# Designing a minibinder for a Chloroflexota 4'-phosphopantetheinyl transferase domain-containing protein

Target sequence: MQKSAVIYWLMDEAGPEGAGLISDSVDGRLSVEEWNRFRQMRFPKRRIEWLSGRLAAKKLIVTCVPDMENVPFAQITIANSAAGAPYARTADKILPIQLSISHREGLAAAAVSLNTGISQGIDLEWVEDHPVSFYEDFFTADEVRALGEYAAKQRAWVGSLMWSAKEAVLKALGQGLRMDTRAVEVLRIAESKGDGWGEIELRVANMENENWFGFWRNQGQHVLTLAVRGAKTRPEIKQSG

Starting binder: LIEELEKIFDEFIKNPENAEENFKRLFKEFSGSDDDDDDEDYDFFFDEFKEVAPSPNPKRGLKRFLIFILQEFA

In silico complex, binder last:
Amino acid sequence: MQKSAVIYWLMDEAGPEGAGLISDSVDGRLSVEEWNRFRQMRFPKRRIEWLSGRLAAKKLIVTCVPDMENVPFAQITIANSAAGAPYARTADKILPIQLSISHREGLAAAAVSLNTGISQGIDLEWVEDHPVSFYEDFFTADEVRALGEYAAKQRAWVGSLMWSAKEAVLKALGQGLRMDTRAVEVLRIAESKGDGWGEIELRVANMENENWFGFWRNQGQHVLTLAVRGAKTRPEIKQSG
Amino acid sequence: LIEELEKIFDEFIKNPENAEENFKRLFKEFSGSDDDDDDEDYDFFFDEFKEVAPSPNPKRGLKRFLIFILQEFA
Repeated sequence: MQKSAVIYWLMDEAGPEGAGLISDSVDGRLSVEEWNRFRQMRFPKRRIEWLSGRLAAKKLIVTCVPDMENVPFAQITIANSAAGAPYARTADKILPIQLSISHREGLAAAAVSLNTGISQGIDLEWVEDHPVSFYEDFFTADEVRALGEYAAKQRAWVGSLMWSAKEAVLKALGQGLRMDTRAVEVLRIAESKGDGWGEIELRVANMENENWFGFWRNQGQHVLTLAVRGAKTRPEIKQSG
Repeated sequence: LIEELEKIFDEFIKNPENAEENFKRLFKEFSGSDDDDDDEDYDFFFDEFKEVAPSPNPKRGLKRFLIFILQEFA
């Protein structure tokens, strides 16, 4: 029996909590397993952003997942599968959700689907120009041509959005480096709607019979994208909190 | 830094069976550390690095990996 296609999401600052509270002061927010991982991280930026991503995911879980509203964060573990995808569990069970996490340049975002038949990926990207070689390596010729049709002042944004959409799809597939980014093609970027999301038309090689839904929104100098696989109709996107 | 990475990449392409040895050199260039036996960062990035050689295009795969790791360090 298929549940409604709803994607819950939130975004939070990747704050200095890690920098100011790193030692034993993360008590009550991380599980024992997570704490053991955290204390073995040496790169300050990674530590702060990883922690912020875990906390964003847990805020979303206790808000949106049935029977989780009173579960302390320390009793929720965000772990990674063998393929690297995050998942959530308590001591007794893996939560029946699909989880995606992203962090970039001072922000963290998470997305949850309660329908385990849905795959989704969320991606944060900092809007910036890239050298021509970046586009030649990771974009199709059609995408490069389409990018060139935008006004010069829009190209950093469009290129970053297209890159983010590719990353979101790869996250939804759990493919990482095993899949060529040019196998994910951004065909069209629609204007944002009243809910703040614009739609992205996607084509994914060898998956043309699959329903893919792409979404974008701006947040200052960041763009946030969401890619959803397996929904029969356009999923509803609900911000938590 | 780019020249050092290109040398490591060339050696990786020439002898992919030495993946962990090549990764240790790469990780040293980014981290500035010689030895990280109990390093969650090392384990995490090495797991990703192992995907480069079997990827559809190892040169592009390495470039994606470098973008990924630089975003985490900077």

Every structure and binding outcome here is a computer prediction rather than a measurement.

## 1. Binder positions 40 and 41

The binder's Glu40 and Asp41 form salt bridges with target Arg37 and Arg46, respectively. Would glutamate 40 to valine, plus aspartate 41 to glutamate, be a gain or a loss for binding?

Prediction: A loss. Glu41 keeps its bridge but drops the hydrogen bonds to the target's backbone, while Val40 merely rests against Arg37. Losing these polar links may explain it.

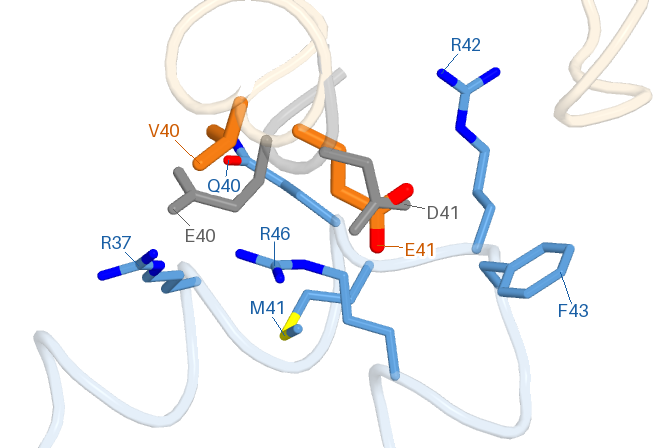
Valine 40 and glutamate 41 near target Arg37 and Arg46, with old side chains gray, new ones orange and target residues blue. Here and below, any dashes link polar atoms that lie close in one sampled model; the text counts only contacts that most of the models share.

## 2. Binder positions 45 and 48

Phe45 lies against target Phe43 and Arg46, and Glu48 grazes target Leu177. How would binding shift with phenylalanine 45 to arginine and glutamate 48 to leucine?

Prediction: It would likely weaken sharply. No reliable bound structure emerges. Arg45 may be repelled by the target's Arg46.

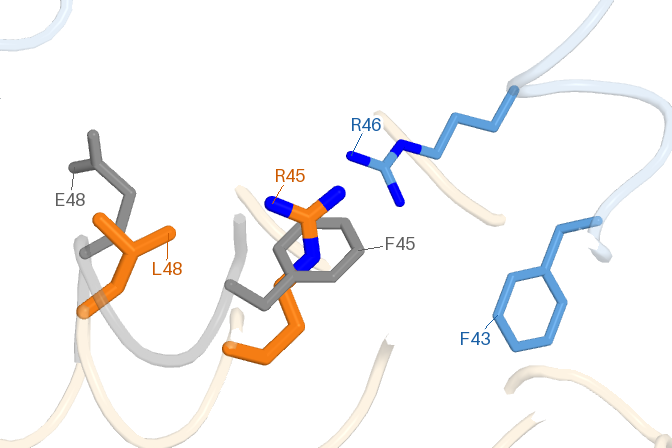
Arginine 45 and leucine 48, with target Phe43 and Arg46.

## 3. Binder positions 60 and 71

Arg60 pairs with target Asp180, and Gln71 leans on target Arg104. Can I order arginine 60 to tyrosine and glutamine 71 to histidine without losing binding?

Prediction: No, binding likely drops. Both new residues hydrogen-bond to the same partners, but neutral tyrosine probably cannot make up for the salt bridge.

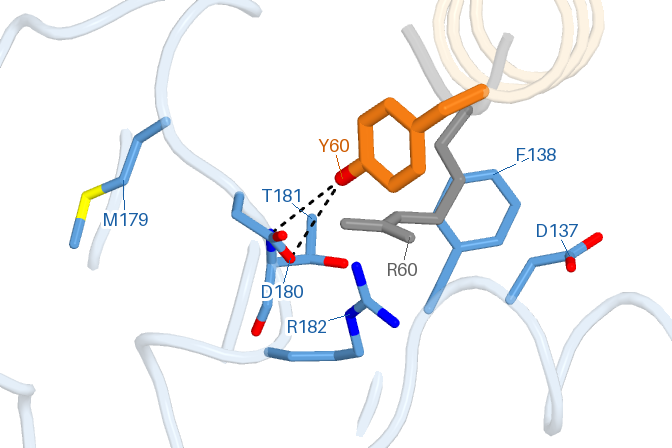
Tyrosine 60 near target Asp137, Phe138 and Asp180.

## 4. Binder positions 41 and 71

Asp41 bonds to target Arg46 and the nearby backbone, while Gln71 contacts target Lys45 and Arg104. Would aspartate 41 to alanine and glutamine 71 to arginine be a gain or a loss?

Prediction: A gain, making this the parent. Arg71 reaches target Glu125, a salt bridge that may outweigh repulsion from Arg104. Ala41 touches only target Phe43, and the binder's Asp39 takes over bonding to the backbone of target Arg42.

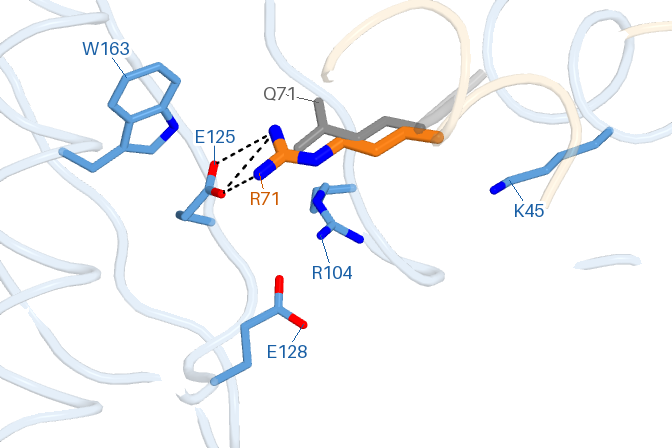
Arginine 71 near target Lys45, Arg104 and Glu125.

## 5. Binder positions 44 and 63

Phe44 rests on target Arg46, and Lys63 pairs with target Asp137. How would binding shift with phenylalanine 44 to glutamate and lysine 63 to histidine?

Prediction: It would likely fall steeply. The binder has no dependable placement. Losing an aromatic surface, or trading lysine for the shorter, mostly neutral histidine, could be responsible.

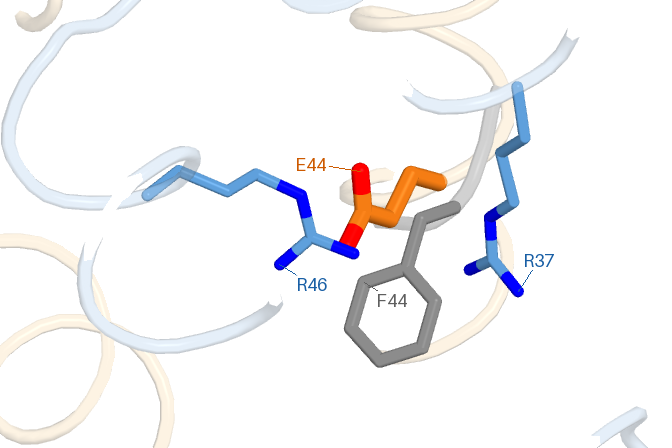
Glutamate 44 overlaid on the parent's pose, with target Arg37 and Arg46.

## 6. Binder positions 31 and 64

Ser31 touches target Phe43. Arg64 nestles among target Phe138, Trp163, Leu177 and Thr181, pairs with Glu167 and bonds to the Gly176 and Met179 backbones. Can I safely order serine 31 to threonine and arginine 64 to alanine?

Prediction: No, binding likely drops a lot. The model cannot settle on a complex. Alanine is the likelier cause, lacking arginine's reach, charge and hydrogen-bonding groups.

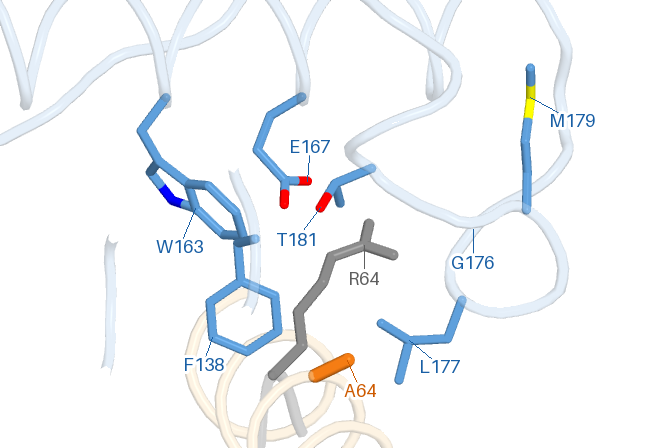
Alanine 64 with target Phe138, Trp163, Glu167 and Leu177.

## 7. Binder positions 48 and 55

Glu48 skims target Leu177, and Ser55 touches target Arg178. Would glutamate 48 to methionine and serine 55 to asparagine be a gain or a loss?

Prediction: A gain, and both changes carry forward. Met48 settles on Leu177, while Asn55 hydrogen-bonds to that leucine's backbone. Pairing greasy with greasy and polar with polar plausibly suits this loop.

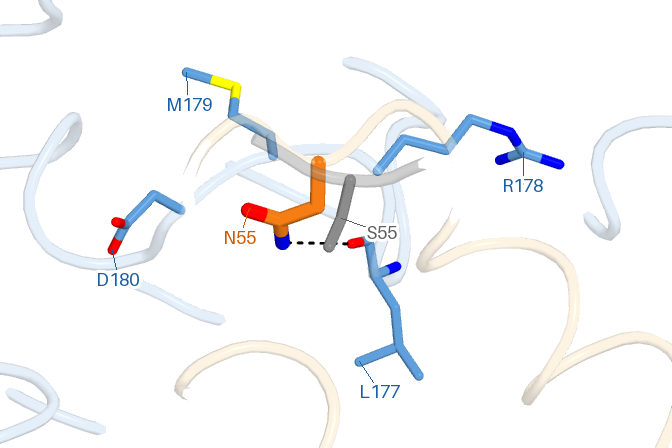
Asparagine 55 beside target Leu177 and Arg178.

## 8. Binder positions 40 and 55

Glu40 now bridges target Arg37 and Arg46, and Asn55 bonds to target Leu177. How would binding shift with glutamate 40 to methionine and asparagine 55 to aspartate?

Prediction: It would likely weaken greatly. The bound arrangement becomes uncertain. Methionine cannot form salt bridges and aspartate's side chain cannot donate a hydrogen bond, so either may be costly.

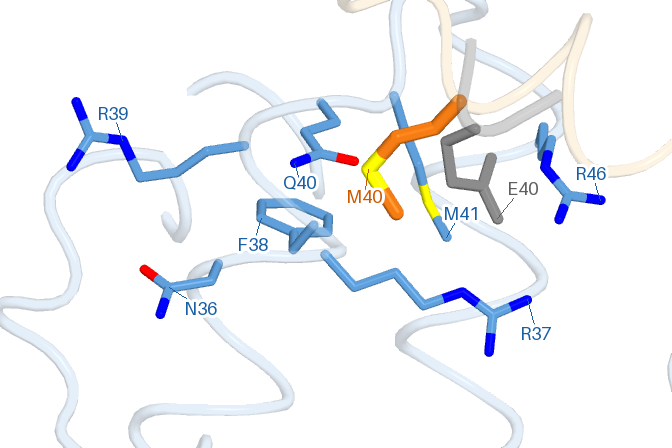
Methionine 40 overlaid on the parent's pose, with target Arg37 and Arg46.

## 9. Binder positions 45 and 51

Phe45 now just brushes target Arg46. Glu51 pairs with target Arg178 and bonds to the backbone of target Leu177. Can I order phenylalanine 45 to tyrosine and glutamate 51 to glutamine without losing binding?

Prediction: Yes, binding should improve, and this becomes the parent. Gln51 keeps the backbone bond but loses the salt bridge, and Tyr45 makes no lasting contact. These contacts do not explain the gain.

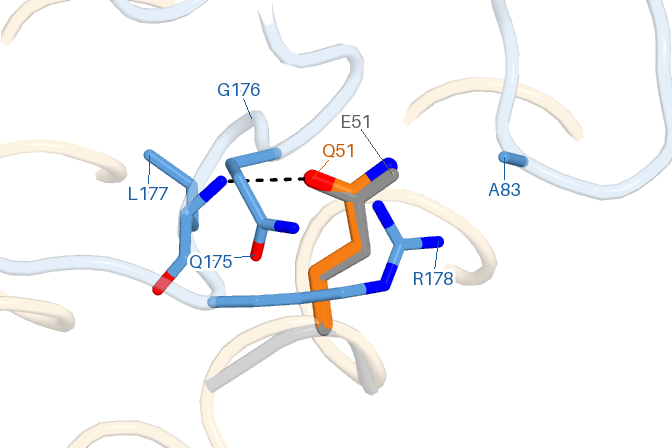
Glutamine 51 beside target Leu177 and Arg178.

## 10. Binder positions 41 and 74

Ala41 touches target Phe43, while Ala74 has no regular partner. Would alanine 41 to aspartate and alanine 74 to phenylalanine be a gain or a loss?

Prediction: A loss. Phe74 finds no partner either. Asp41 regains its bridge to target Arg46, but the binder's Asp39 and Glu40 shed contacts, perhaps because the neighboring acids compete.

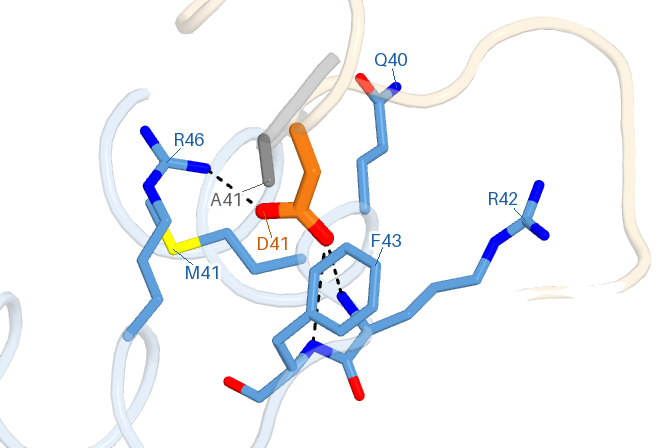
Aspartate 41 near target Arg42, Phe43 and Arg46.

## 11. Binder positions 41 and 57

Ala41 sits on target Phe43, and Asn57 grazes target Asp180. How would binding shift with alanine 41 to aspartate and asparagine 57 to glutamine?

Prediction: It would likely weaken. Gln57 meets Asp180, but the binder's Arg60 loses its bridge there. Asp41 again pairs with target Arg46 as its neighbors lose contacts, hinting that alanine fits better.

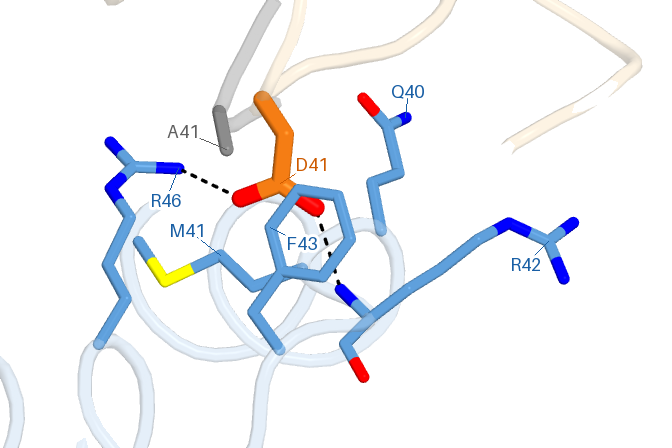
Aspartate 41 near target Met41, Arg42, Phe43 and Arg46.

## 12. Binder positions 27 and 51

Phe27 contacts target Phe43, and Gln51 bonds to the backbone of target Leu177. Can I safely order phenylalanine 27 to arginine and glutamine 51 to leucine?

Prediction: No, binding likely drops steeply. No trustworthy complex appears. Removing an aromatic contact and a polar side chain may loosen both patches.

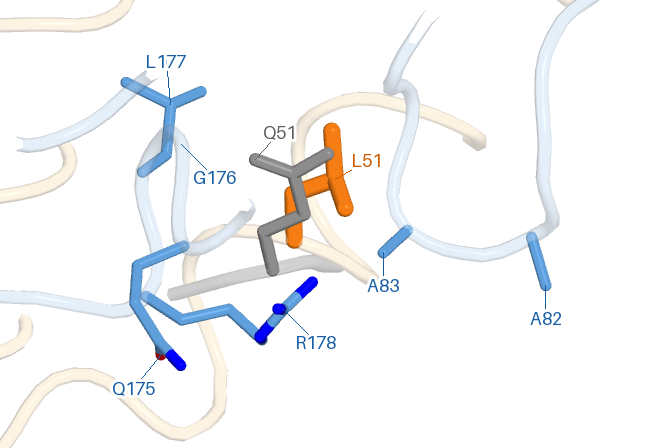
Leucine 51 with target Leu177 and Arg178.

## 13. Binder positions 38 and 40

Asp38 skims target Arg42, while Glu40 bridges target Arg37 and Arg46. Would aspartate 38 to asparagine and glutamate 40 to lysine be a gain or a loss?

Prediction: A large loss. Asn38 rests on Arg42, but Lys40 only brushes target Gln40. The arginines probably repel its positive charge.

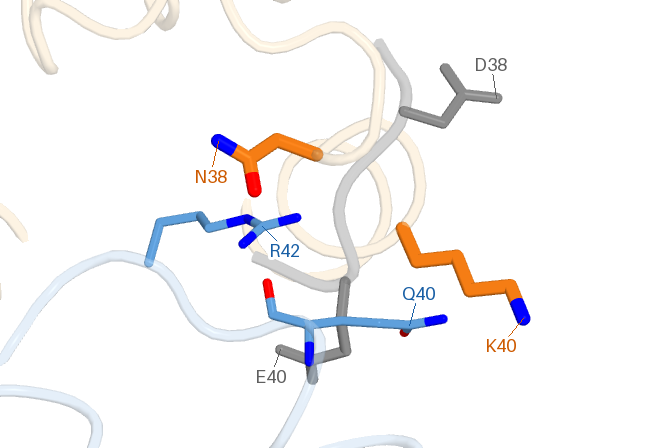
Asparagine 38 and lysine 40 near target Gln40 and Arg42, with the old binder overlaid on the new pose.

## 14. Binder positions 40 and 51

Glu40 holds two target arginines, and Gln51 bonds to target Leu177. How would binding shift with glutamate 40 to aspartate and glutamine 51 to leucine?

Prediction: It would likely weaken greatly. Asp40 keeps the charge yet loses both bridges, suggesting that reach matters. Leu51 still lies on Leu177 but no longer bonds to it.

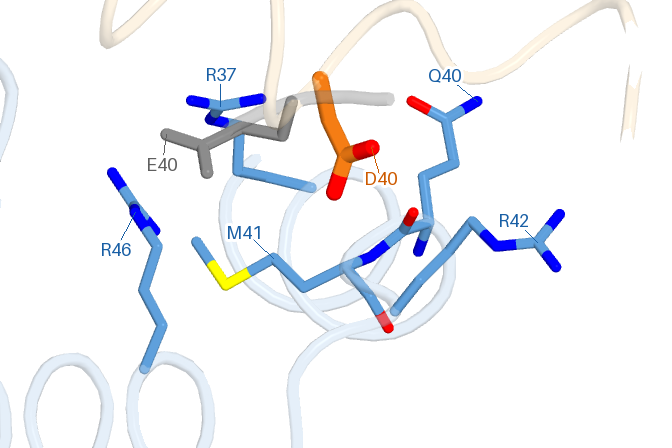
Aspartate 40 near target Arg37, Gln40 and Arg46.

## 15. Binder positions 40 and 51

The parent's Glu40 pairs with target Arg37 and Arg46, and its Gln51 contacts target Leu177 and Arg178. Can I safely order glutamate 40 to valine and glutamine 51 to asparagine?

Prediction: No, binding likely falls sharply. Val40 forms no bridges, and the shorter Asn51 bonds to Arg178 but leaves Leu177. Both losses may contribute.

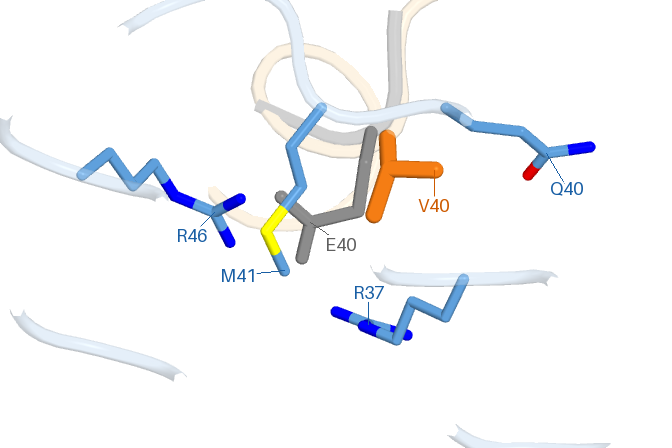
Valine 40 near target Arg37, Gln40 and Arg46.

## 16. Binder positions 41 and 71

Ala41 touches target Phe43, and Arg71 pairs with target Glu125. Would alanine 41 to phenylalanine and arginine 71 to tyrosine be a gain or a loss?

Prediction: A large loss. Tyr71 hydrogen-bonds to target Arg104 but forfeits the salt bridge. Phe41 adds contact with target Arg46, yet may crowd the binder's Phe27 and Asp39 off Phe43.

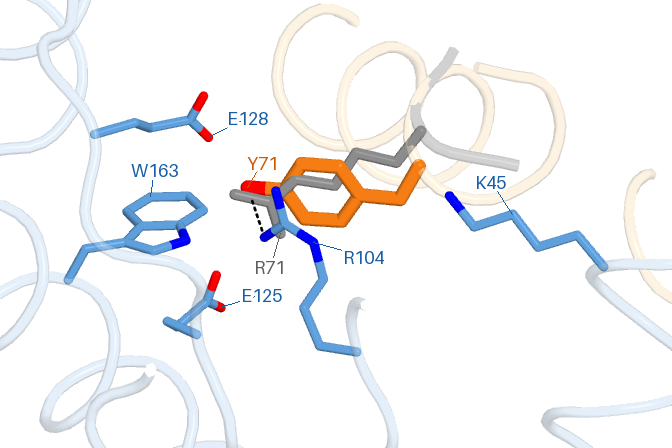
Tyrosine 71 near target Lys45, Arg104 and Glu125.

## 17. Binder positions 41 and 71

Besides Ala41 on target Phe43, the parent has Arg71 against target Arg104 and Glu125. How would binding shift with alanine 41 to proline and arginine 71 to alanine?

Prediction: It would likely weaken greatly. Ala71 keeps only a backbone bond to target Lys45. Pro41 leaves Phe43 and may distort its helix, as the binder's Glu40 loses target Arg37.

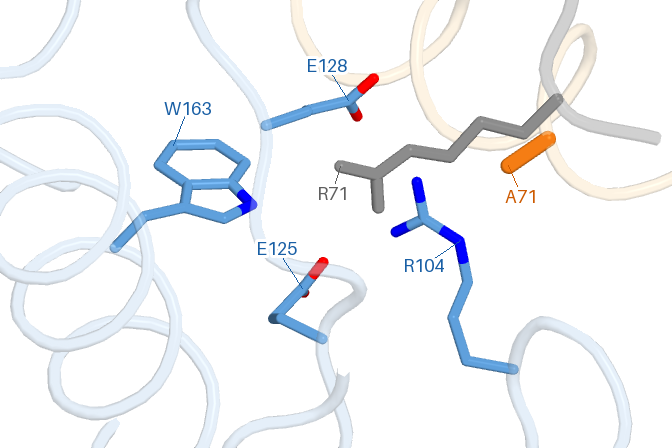
Alanine 71 near target Arg104 and Glu125.

## 18. Binder positions 51 and 57

Gln51 contacts target Leu177 and Arg178, and Asn57 lies at the edge of target Asp180. Can I safely order glutamine 51 to glutamate and asparagine 57 to valine?

Prediction: No, binding likely drops a lot. Glu51 hydrogen-bonds to both partners without restoring its salt bridge, and Val57 has no lasting contact. The size of the loss is hard to explain from this.

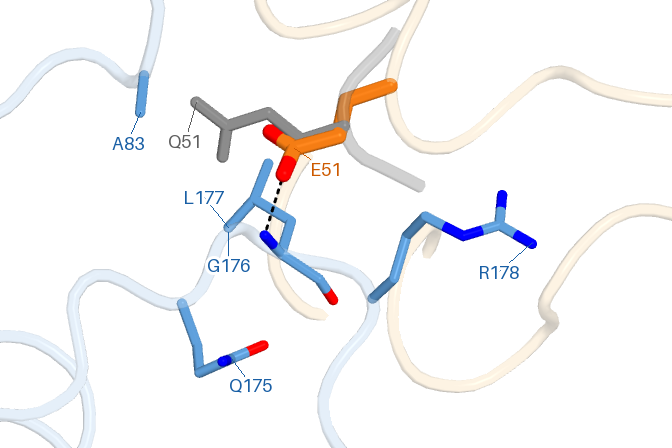
Glutamate 51 beside target Leu177 and Arg178.

## The best design

Design 9 is the best overall, predicted to bind far better than the start and with a confidently modelled interface. It carries Ala41, Tyr45, Met48, Gln51, Asn55 and Arg71.

Final binder: LIEELEKIFDEFIKNPENAEENFKRLFKEFSGSDDDDDDEAYDFYFDMFKQVAPNPNPKRGLKRFLIFILREFA

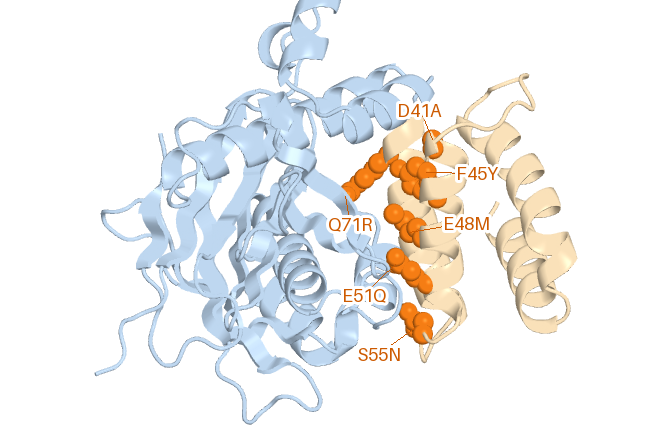
The final complex, with the target pale blue, the binder pale orange and changed side chains as orange spheres.

## What this target wants

Changes came in pairs, so each preference is an inference. Around the target's Arg37, Phe43 and Arg46, the predictions favor a long acid at binder position 40, a small alanine at 41 and aromatic rings at 27 and 44. Along the target's Leu177 and Arg178, they favor hydrophobic Met48 with the neutral amides Gln51 and Asn55.

The binder's last helix appears to need long, positive side chains: Arg60 for target Asp180, Lys63 for Asp137, Arg64 for Glu167 and Arg71 for Glu125. Beside them, the binder's Phe65, Ile67 and Phe68 cover hydrophobic target surface.

The predictions argue against shortening, neutralizing or reversing the acid at 40, placing aspartate, phenylalanine or proline at 41, and removing the last helix's positive charges.